Mutating a nanobody against a Weeksellaceae thioredoxin

The target is a thiol-disulfide isomerase/thioredoxin from Weeksellaceae: MKKIILGVAVLVFAISCKKENKTIDATPELVENTAPEIENSTESNNLPEFSTEKMADYLADKKNDTLYVTNFFATWCGPCMQEIPHFIAKKKELKDQPVKFTFVSIDEKKDWGTKVVDFAAKNDLAKNIVLLDGQNLDEAFFKNNFQTWDGSGIPFTIIKKGNKREEIFGFTSEETLNQRINILQK

The starting nanobody, numbered sequentially rather than by an antibody scheme: EVQLVESGGGLVQPGGSLRLSCTTSTSVLSLSYVGWYRQAPGKQRELVASIMFYGRTTYADSMKGRFTISRDNARNTVFLEMNNLTTEDTAVYYCNAKRPTRSLSLIDYWGQGTQVTVSS

Modelled complex:
């Protein structure tokens, strides 16, 4: 049971019906160490949508040595736009290490195919962005997945390796990002 | 500082409808939460409906199905559409917003309220 609490709203999930189109969890065989290898970044301008269940599975502790950096953002969020270049630079620096960067958009659905796709293309993040419908989030989701974050705002970053984690609410400087990654890589 | 201005209250007959508006002085998307509360004479203030910045809405059980919260982000306005009103809905309706601090504490802001009176 995850220990994060402090939800503000409790409602049922509504899940996009797109998840039925395909059985992707078994093909390129099984990225046993990560879900964010989003396979069709070059073929499609559609970014993958995660259900809250899939997002929780992605955030769960892993039995591997990979460090996972997960950033929650929206294209309308000024501080998010200011910090994401820090994450992109760090992603590039660590490209040969077992580190995975995932950017979770909580933009409204009407903007997924336009603003979020354009952002992904402009920043070369099509393979790293997943879509999460904010209307499906509730108190249980936040309590189960985070120690400190109740969804009160963005940006928010969680960095995990094994059963260790660092959580950052608000703007993340390069120095803070470096420090928190270093703590977990030791 | 966030200022909240409610409007749209008034006198309405039972079975009628009203639409309340709460205009915020800052971007509604920068607020973690915007909610409508009401307080009837002699009663405690109670939640009516709320909307999180990421779009999740919540309703008190007695309002579900009759009231709808929505927002217009371009106009920094949150609405409460109230249908099938009864005399029990007579109250002052308040807009509430919460803004996060860097320590994840929430700062509350309240409007001055708008009177809704349901009587024949």
């Amino acid at each position: 049971m995850k220990k994060i609490i402090l939800g503000v709203a409790v409602l049922v999930f509504a899940i996009s019906c797109k998840k039925e189109n395909k059985t992707i969890d078994a093909t390129p065989e099984l990225v046993e160490n990560t879900a964010p290898e989003i396979e069709n970044s070059t073929e499609s301008n559609n970014l993958p949508e995660f259900s809250t269940e899939k997002m929780a599975d992605y955030l769960a502790d892993k039995k591997n040595d990979t460090l996972y950096v997960t950033n929650f953002f929206a294209t309308w969020c000024g501080p998010c736009m200011q910090e994401i270049p820090h994450f992109i630079a760090k992603k590039k620096e660590l490209k040969d290490q077992p580190v995975k960067f995932t950017f979770v958009s909580i933009d409204e659905k009407k903007d997924w195919g336009t603003k979020v796709v354009d952002f992904a293309a402009k920043n070369d993040l099509a393979k790293n962005i997943v879509l999460l419908d904010g209307q499906n989030l509730d108190e249980a989701f936040f309590k189960n997945n985070f120690q400190t974050w109740d969804g009160s705002g963005i940006p928010f970053t969680i960095i995990k390796k094994g059963n260790k984690r660092e959580e950052i609410f608000g703007f993340t400087s390069e120095e803070t990002l470096n420090q928190r990654i270093n703590i977990l890589q030791k | 500082e966030v200022q909240l201005v409610e409007s749209g209250g008034g006198l309405v007959q039972p079975g009628g409808s009203l639409r309340l508006s709460c205009t915020t002085s800052t971007s509604v998307l920068s607020l973690s939460y915007v909610g409508w509360y009401r307080q009837a004479p002699g009663k405690q203030r109670e939640l009516v409906a709320s909307i999180m910045f990421y779009g999740r809405t919540t309703y008190a059980d007695s309002m579900k199905g009759r009231f709808t919260i929505s927002r217009d982000n371009a106009r920094n306005t949150v609405f409460l559409e109230m249908n099938n009103l009864t005399t029990e809905d007579t109250a002052v309706y308040y807009c509430n917003a919460k803004r996060p601090t860097r320590s994840l504490s929430l700062i509350d802001y309240w409007g001055q309220g708008t009177q809704v009176t349901v009587s024949s």

All structures and binding outcomes here come from computation, not measurement.

The first mutant combines T58N, P100I, T101G and L104G. In the binder's CDR3, P100 and L104 rest against target F169, L104 also reaches target T148, and T101 only grazes F169. T58, in CDR2, makes no lasting contact. In silico, this set should lower affinity. No reliable pose emerges, possibly because removing a proline and adding two glycines loosens CDR3. The starting design stays.

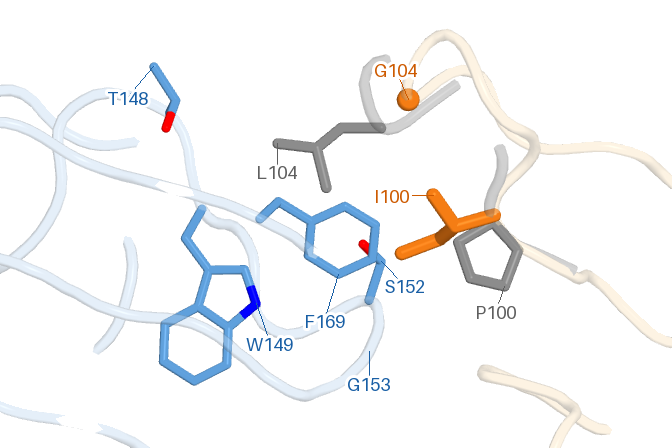
P100I and L104G near target T148 and F169, with old side chains in gray, new ones in orange and target residues in blue. In every panel, a dashed line is a polar contact in that particular model; only those that persist from model to model count as bonds in the text.

Next come R56I and T58V in CDR2. R56 lies against target Q135 and hydrogen bonds to the backbone of target L137, while T58 is free of the target. The predicted call is worse, and the binder cannot be placed with confidence. Isoleucine cannot make arginine's hydrogen bond and may be too short to compensate, though T58V could also be responsible.

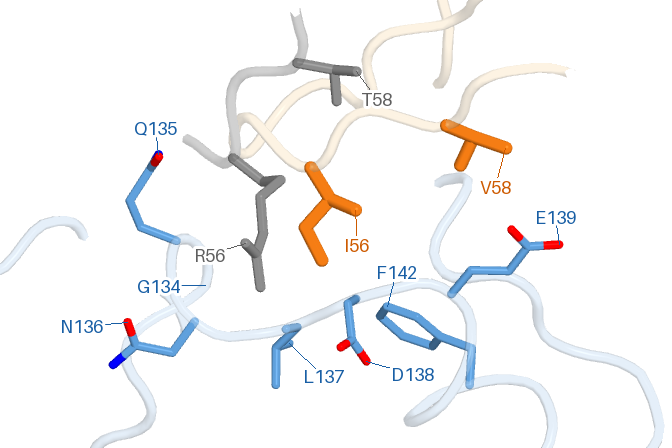
R56I and T58V beside target Q135, L137 and D138.

R56F with L104G replaces that same arginine, along with the leucine touching target T148 and F169. This pair is predicted to enhance binding greatly. The pose shifts, F56 settles against target L137 and D138, and G104 just brushes target S152 and F169. Binder Y54 gains a backbone-to-backbone hydrogen bond with target Q135 and a contact with target G151. A flat ring may cover the L137 patch well, and a smaller residue at 104 may let CDR2 seat better, but their effects cannot be separated. Both are carried forward in the best design so far.

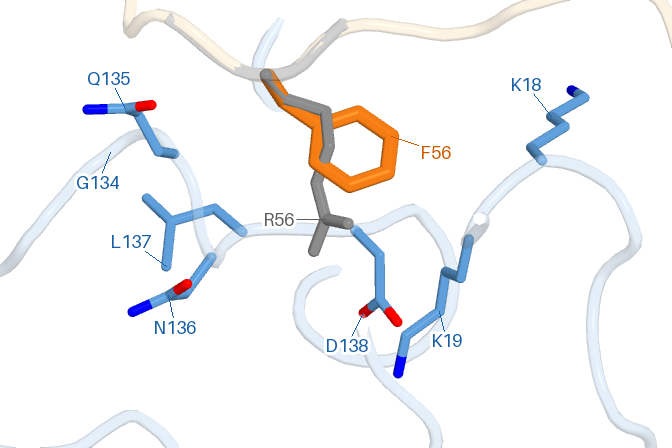
R56F beside target Q135, L137 and D138.

Now take L29G, F53N, Y54H and G104I. L29, in CDR1, leans on target W76. F53 sits among target W76, I106 and S152 to I154. Y54 covers target G134, L137, F142 and G151 and bonds to the Q135 backbone, while G104 is marginal. Modelled with the target, this mutant looks like a far weaker binder and has no dependable pose. Stripping so much hydrophobic surface from CDR1 and CDR2 is the likely cause.

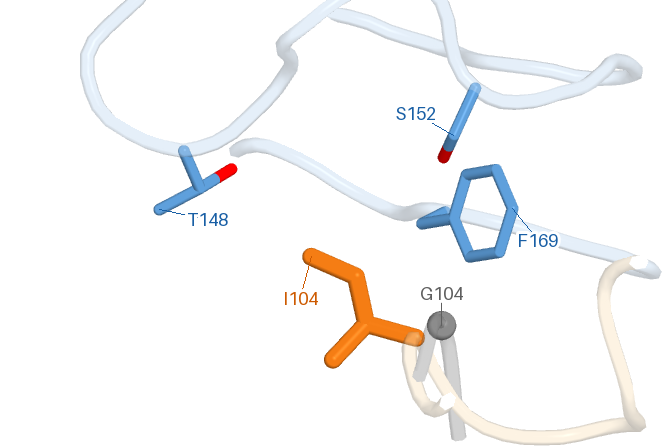
G104I near target T148, S152 and F169.

F53L and T101P alter the ring lying against target W76 and I106, plus a threonine that skims target F169. Computationally, they should lower affinity sharply, and no convincing complex forms. Leucine is hydrophobic but lacks a flat face, so it may fit the site poorly. The new proline could equally be distorting CDR3.

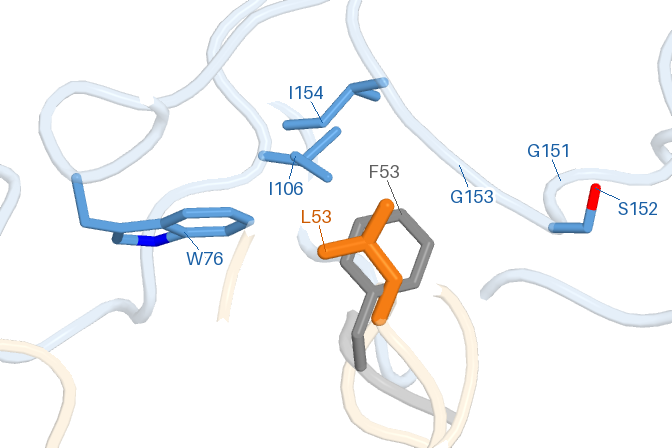
F53L among target W76, I106 and G151 to I154.

L29A and P100I change the leucine on target W76 and a proline that now only lightly meets target S152 and F169. The computed call is far worse, again without a trustworthy pose. Alanine is probably too short to cover the tryptophan, and P100 may help shape its loop despite touching so little.

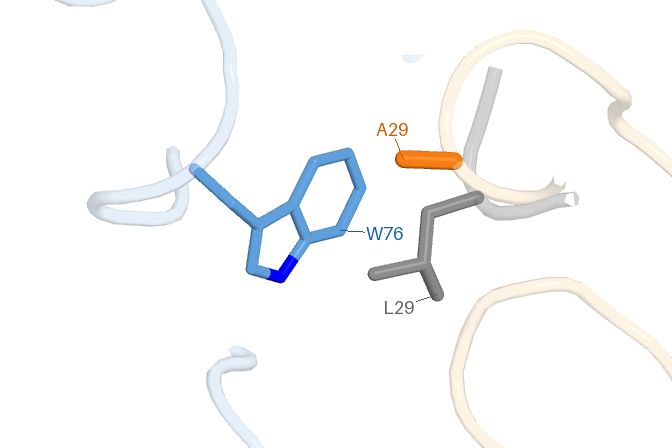
L29A next to target W76.

Y33F and F53Y move a hydroxyl from one loop to another. Y33, in CDR1, has no stable target contact, while F53 occupies the site by target W76 and I106. The prediction is enhanced binding. In a shifted pose, Y53 keeps the old packing, adds target G151, and hydrogen bonds to the backbones of target G151 and G153. F33 stays clear. Tyrosine plausibly suits a site that pairs hydrophobic side chains with exposed glycine backbone, though Y33F may contribute. Both mutations join the best design so far.

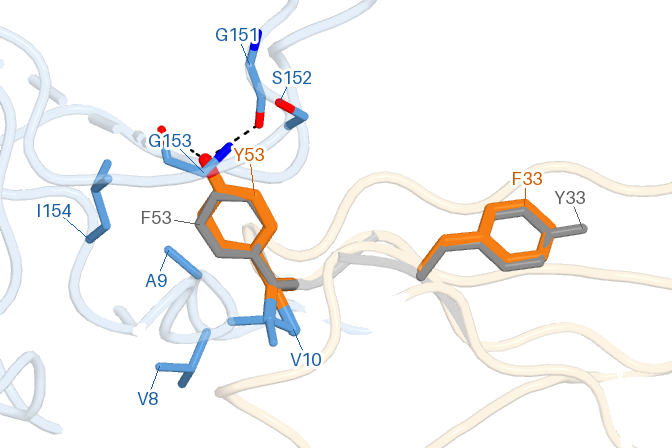
F53Y and Y33F, with target G151 to I154 and V8 to V10.

The following mutant carries S30R, Y53F, T101G and L106I. Y53 holds those backbone hydrogen bonds, binder L106 grazes target S152, and S30 and T101 have no persistent contacts. In the model, it appears to be a much weaker binder, with no clear placement. Losing the hydroxyl may hurt, but earlier designs held a pose with F53, so the other mutations probably share the blame.

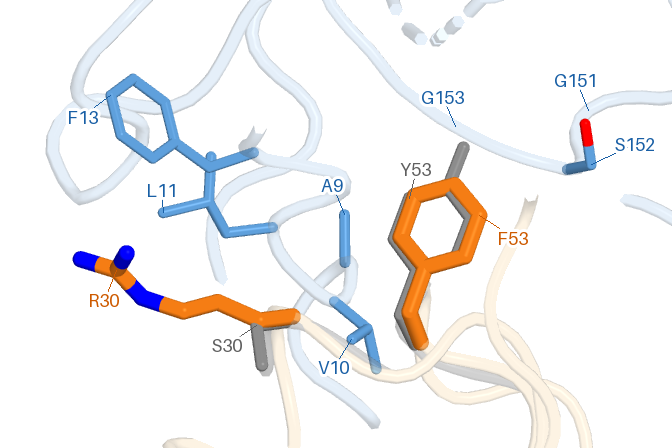
Y53F and S30R, with target G151 to G153 and A9 to L11.

M52Y in CDR2 and R99L in CDR3 replace residues that do not steadily touch the target. In silico, they should leave affinity about the same. The pose moves, but neither new side chain engages the target, which fits the flat result. The pair is not adopted.

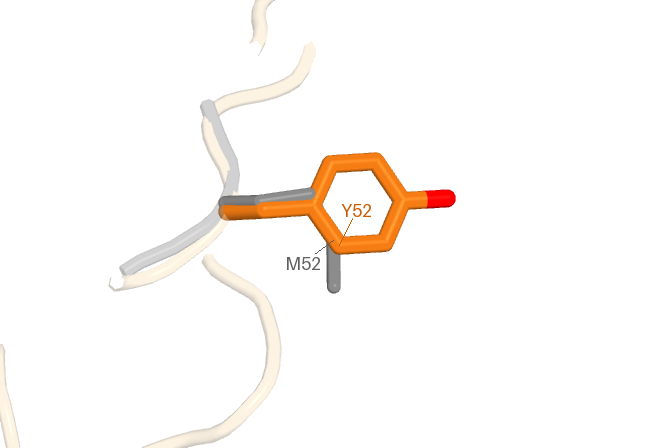
M52Y, with no target residue close enough to draw.

Of the residues changed in L31G, Y59L, P100A and T101S, only P100 meets the target, faintly at S152. The predicted verdict is far worse, and the pose becomes uncertain. Lost contacts hardly explain that. A glycine in CDR1 and the missing proline in CDR3 may instead disturb the loop shapes.

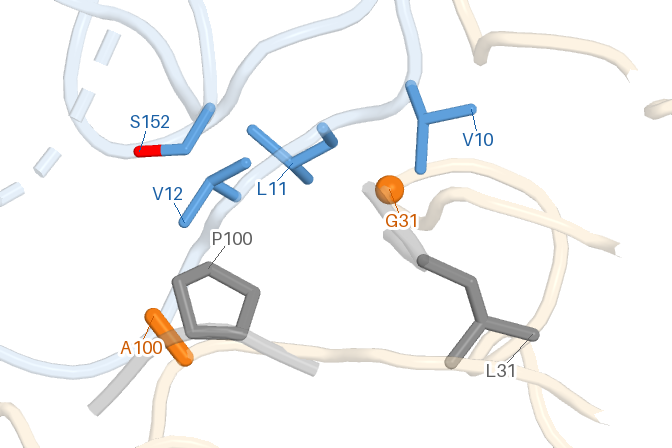
P100A and L31G near target S152 and V10 to V12.

Y53F, F56R, T57K and I107V alter the tyrosine bonded to target G151 and G153, the ring on target L137 and D138, and two residues without regular contacts. Together they are expected to reduce binding. The binder shifts, and F53 keeps most of the packing but loses the hydrogen bonds. R56 bonds to the target Q135 backbone instead of covering L137, while K57 and V107 stay clear. The losses at 53 and 56 seem the likeliest cause.

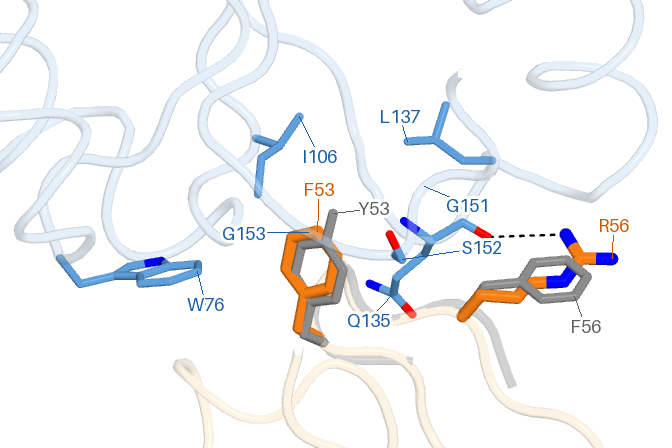
Y53F and F56R with target W76, I106, Q135, L137 and G151 to G153.

Y53F and F56R alone change the same two contacting residues without the extras. This complex also models as a weaker one. After a shift in pose, F53 retains all the packing but neither backbone bond, and R56 returns to lying on target Q135 and bonding to the L137 backbone. The predictions therefore favor Y53 and F56 as a pair, without showing how much each supplies.

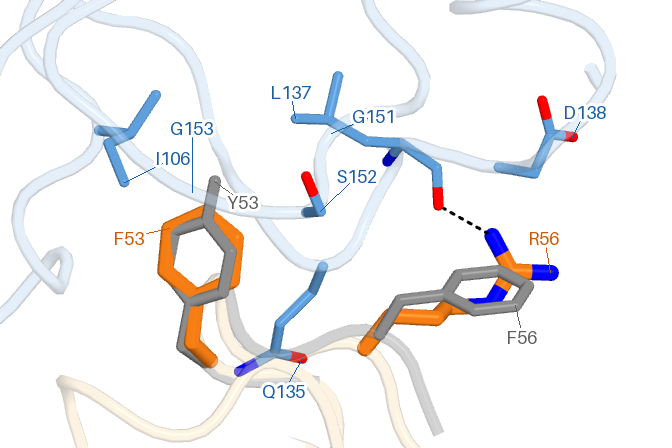
Y53F and F56R with target I106, Q135, L137, D138 and G151 to G153.

Then there is Y53F, Y54T, Y59I and G104Y. Y53 bonds to the target's glycine backbone, Y54 spans target G134, L137, F142 and G151, Y59 is uninvolved, and G104 skims target S152 and F169. By computation, the set should lower affinity. In the altered pose, F53 lacks the hydrogen bonds and T54 reaches only target G134, packing on it and bonding to its backbone. Y104 contacts target T148 and F169 and bonds to the F169 backbone. Binder M52 picks up target F142 and G151, and F56 picks up Q135. These gains apparently cannot replace the two CDR2 tyrosines.

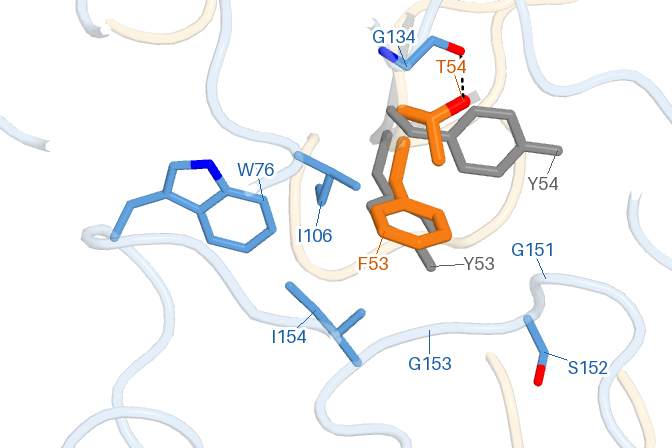
Y53F and Y54T with target W76, I106, G134 and G151 to I154.

S30G, L31V, S103A and G104R replace three residues with no firm contacts and the glycine near target S152 and F169. The modelled call is far worse. The pose changes, with R104 lying against target F169 and bonding to the T148 backbone, while the other three remain out of contact. These contacts do not explain the drop. Bulk at 104 may pull the binder off its better seating, or the CDR1 changes may unsettle that loop.

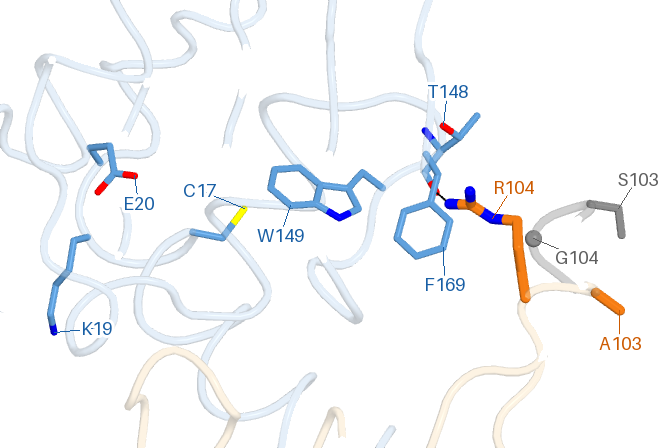
G104R and S103A near target T148, W149 and F169.

F33Y, M52Y, T57I and R99L all fall at positions without sustained target contact. They are predicted to enhance binding. The pose shifts, yet none of the new residues holds onto the target, so the contacts offer no explanation. Since M52Y with R99L made little difference before, F33Y or T57I may matter, alone or in combination with them, perhaps by supporting the loops. All four go into the best design so far.

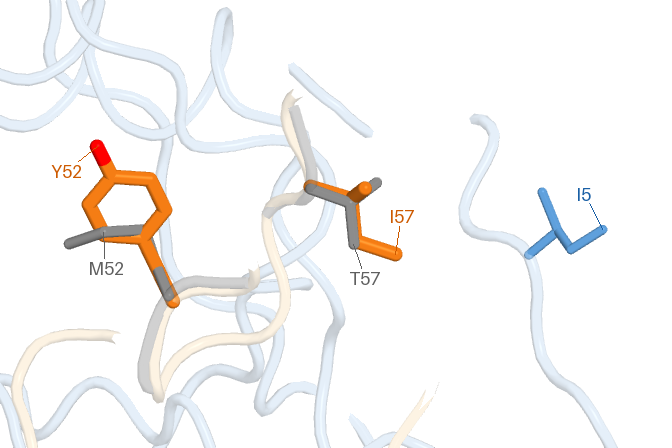
M52Y and T57I, with target I5.

L29V and F56M replace the leucine on target W76 and the ring on target L137 and D138. The modelled mutant is seemingly a far weaker binder, and no credible pose is found. Both replacements are hydrophobic, so shape probably matters: valine has less reach than leucine, and methionine lacks a rigid, flat face. Either could be responsible.

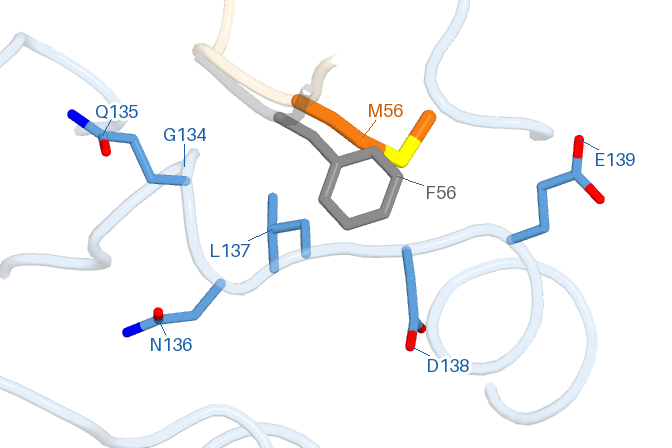
F56M beside target G134 to E139.

The best design overall is the one that came from adding F33Y, M52Y, T57I and R99L: EVQLVESGGGLVQPGGSLRLSCTTSTSVLSLSYVGWYRQAPGKQRELVASIYYYGFITYADSMKGRFTISRDNARNTVFLEMNNLTTEDTAVYYCNAKLPTRSGSLIDYWGQGTQVTVSS

It differs from the start by M52Y, F53Y, R56F, T57I, R99L and L104G. It is predicted to bind far better, with a confidently modelled interface.

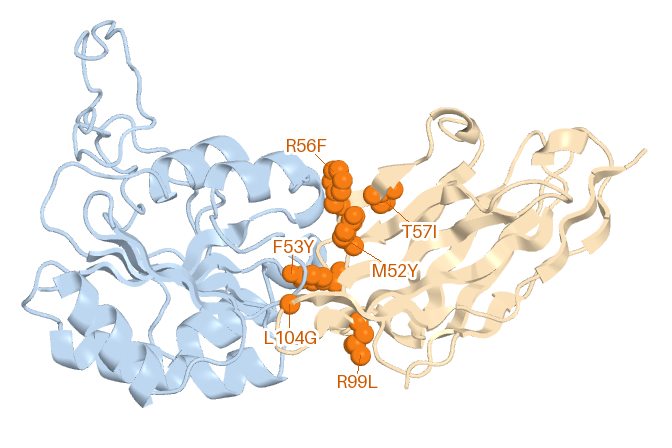
The final complex, with the target pale blue, the binder pale orange and side chains that differ from the start as orange spheres.

For this target, the predictions favor an interface built on aromatic residues in CDR2. Binder position 53 prefers tyrosine, with its ring against target W76, I106 and I154 and hydrogen bonds to the G151 and G153 backbone. Position 54 favors a large ring covering target G134, L137 and F142, and position 56 favors phenylalanine on target L137 and D138. Around that core, binder L29 covers target W76 and binder S32 bonds to the target S152 backbone. In the framework, R71 forms a salt bridge and N73 a hydrogen bond with target E108, though S32, R71 and N73 were never varied.

The predictions argue against shortening L29, giving up the CDR2 rings, replacing P100 or T101, or putting bulk back at 104 to reach target F169. Each of those changes came with other mutations, so treat them as trends rather than isolated effects.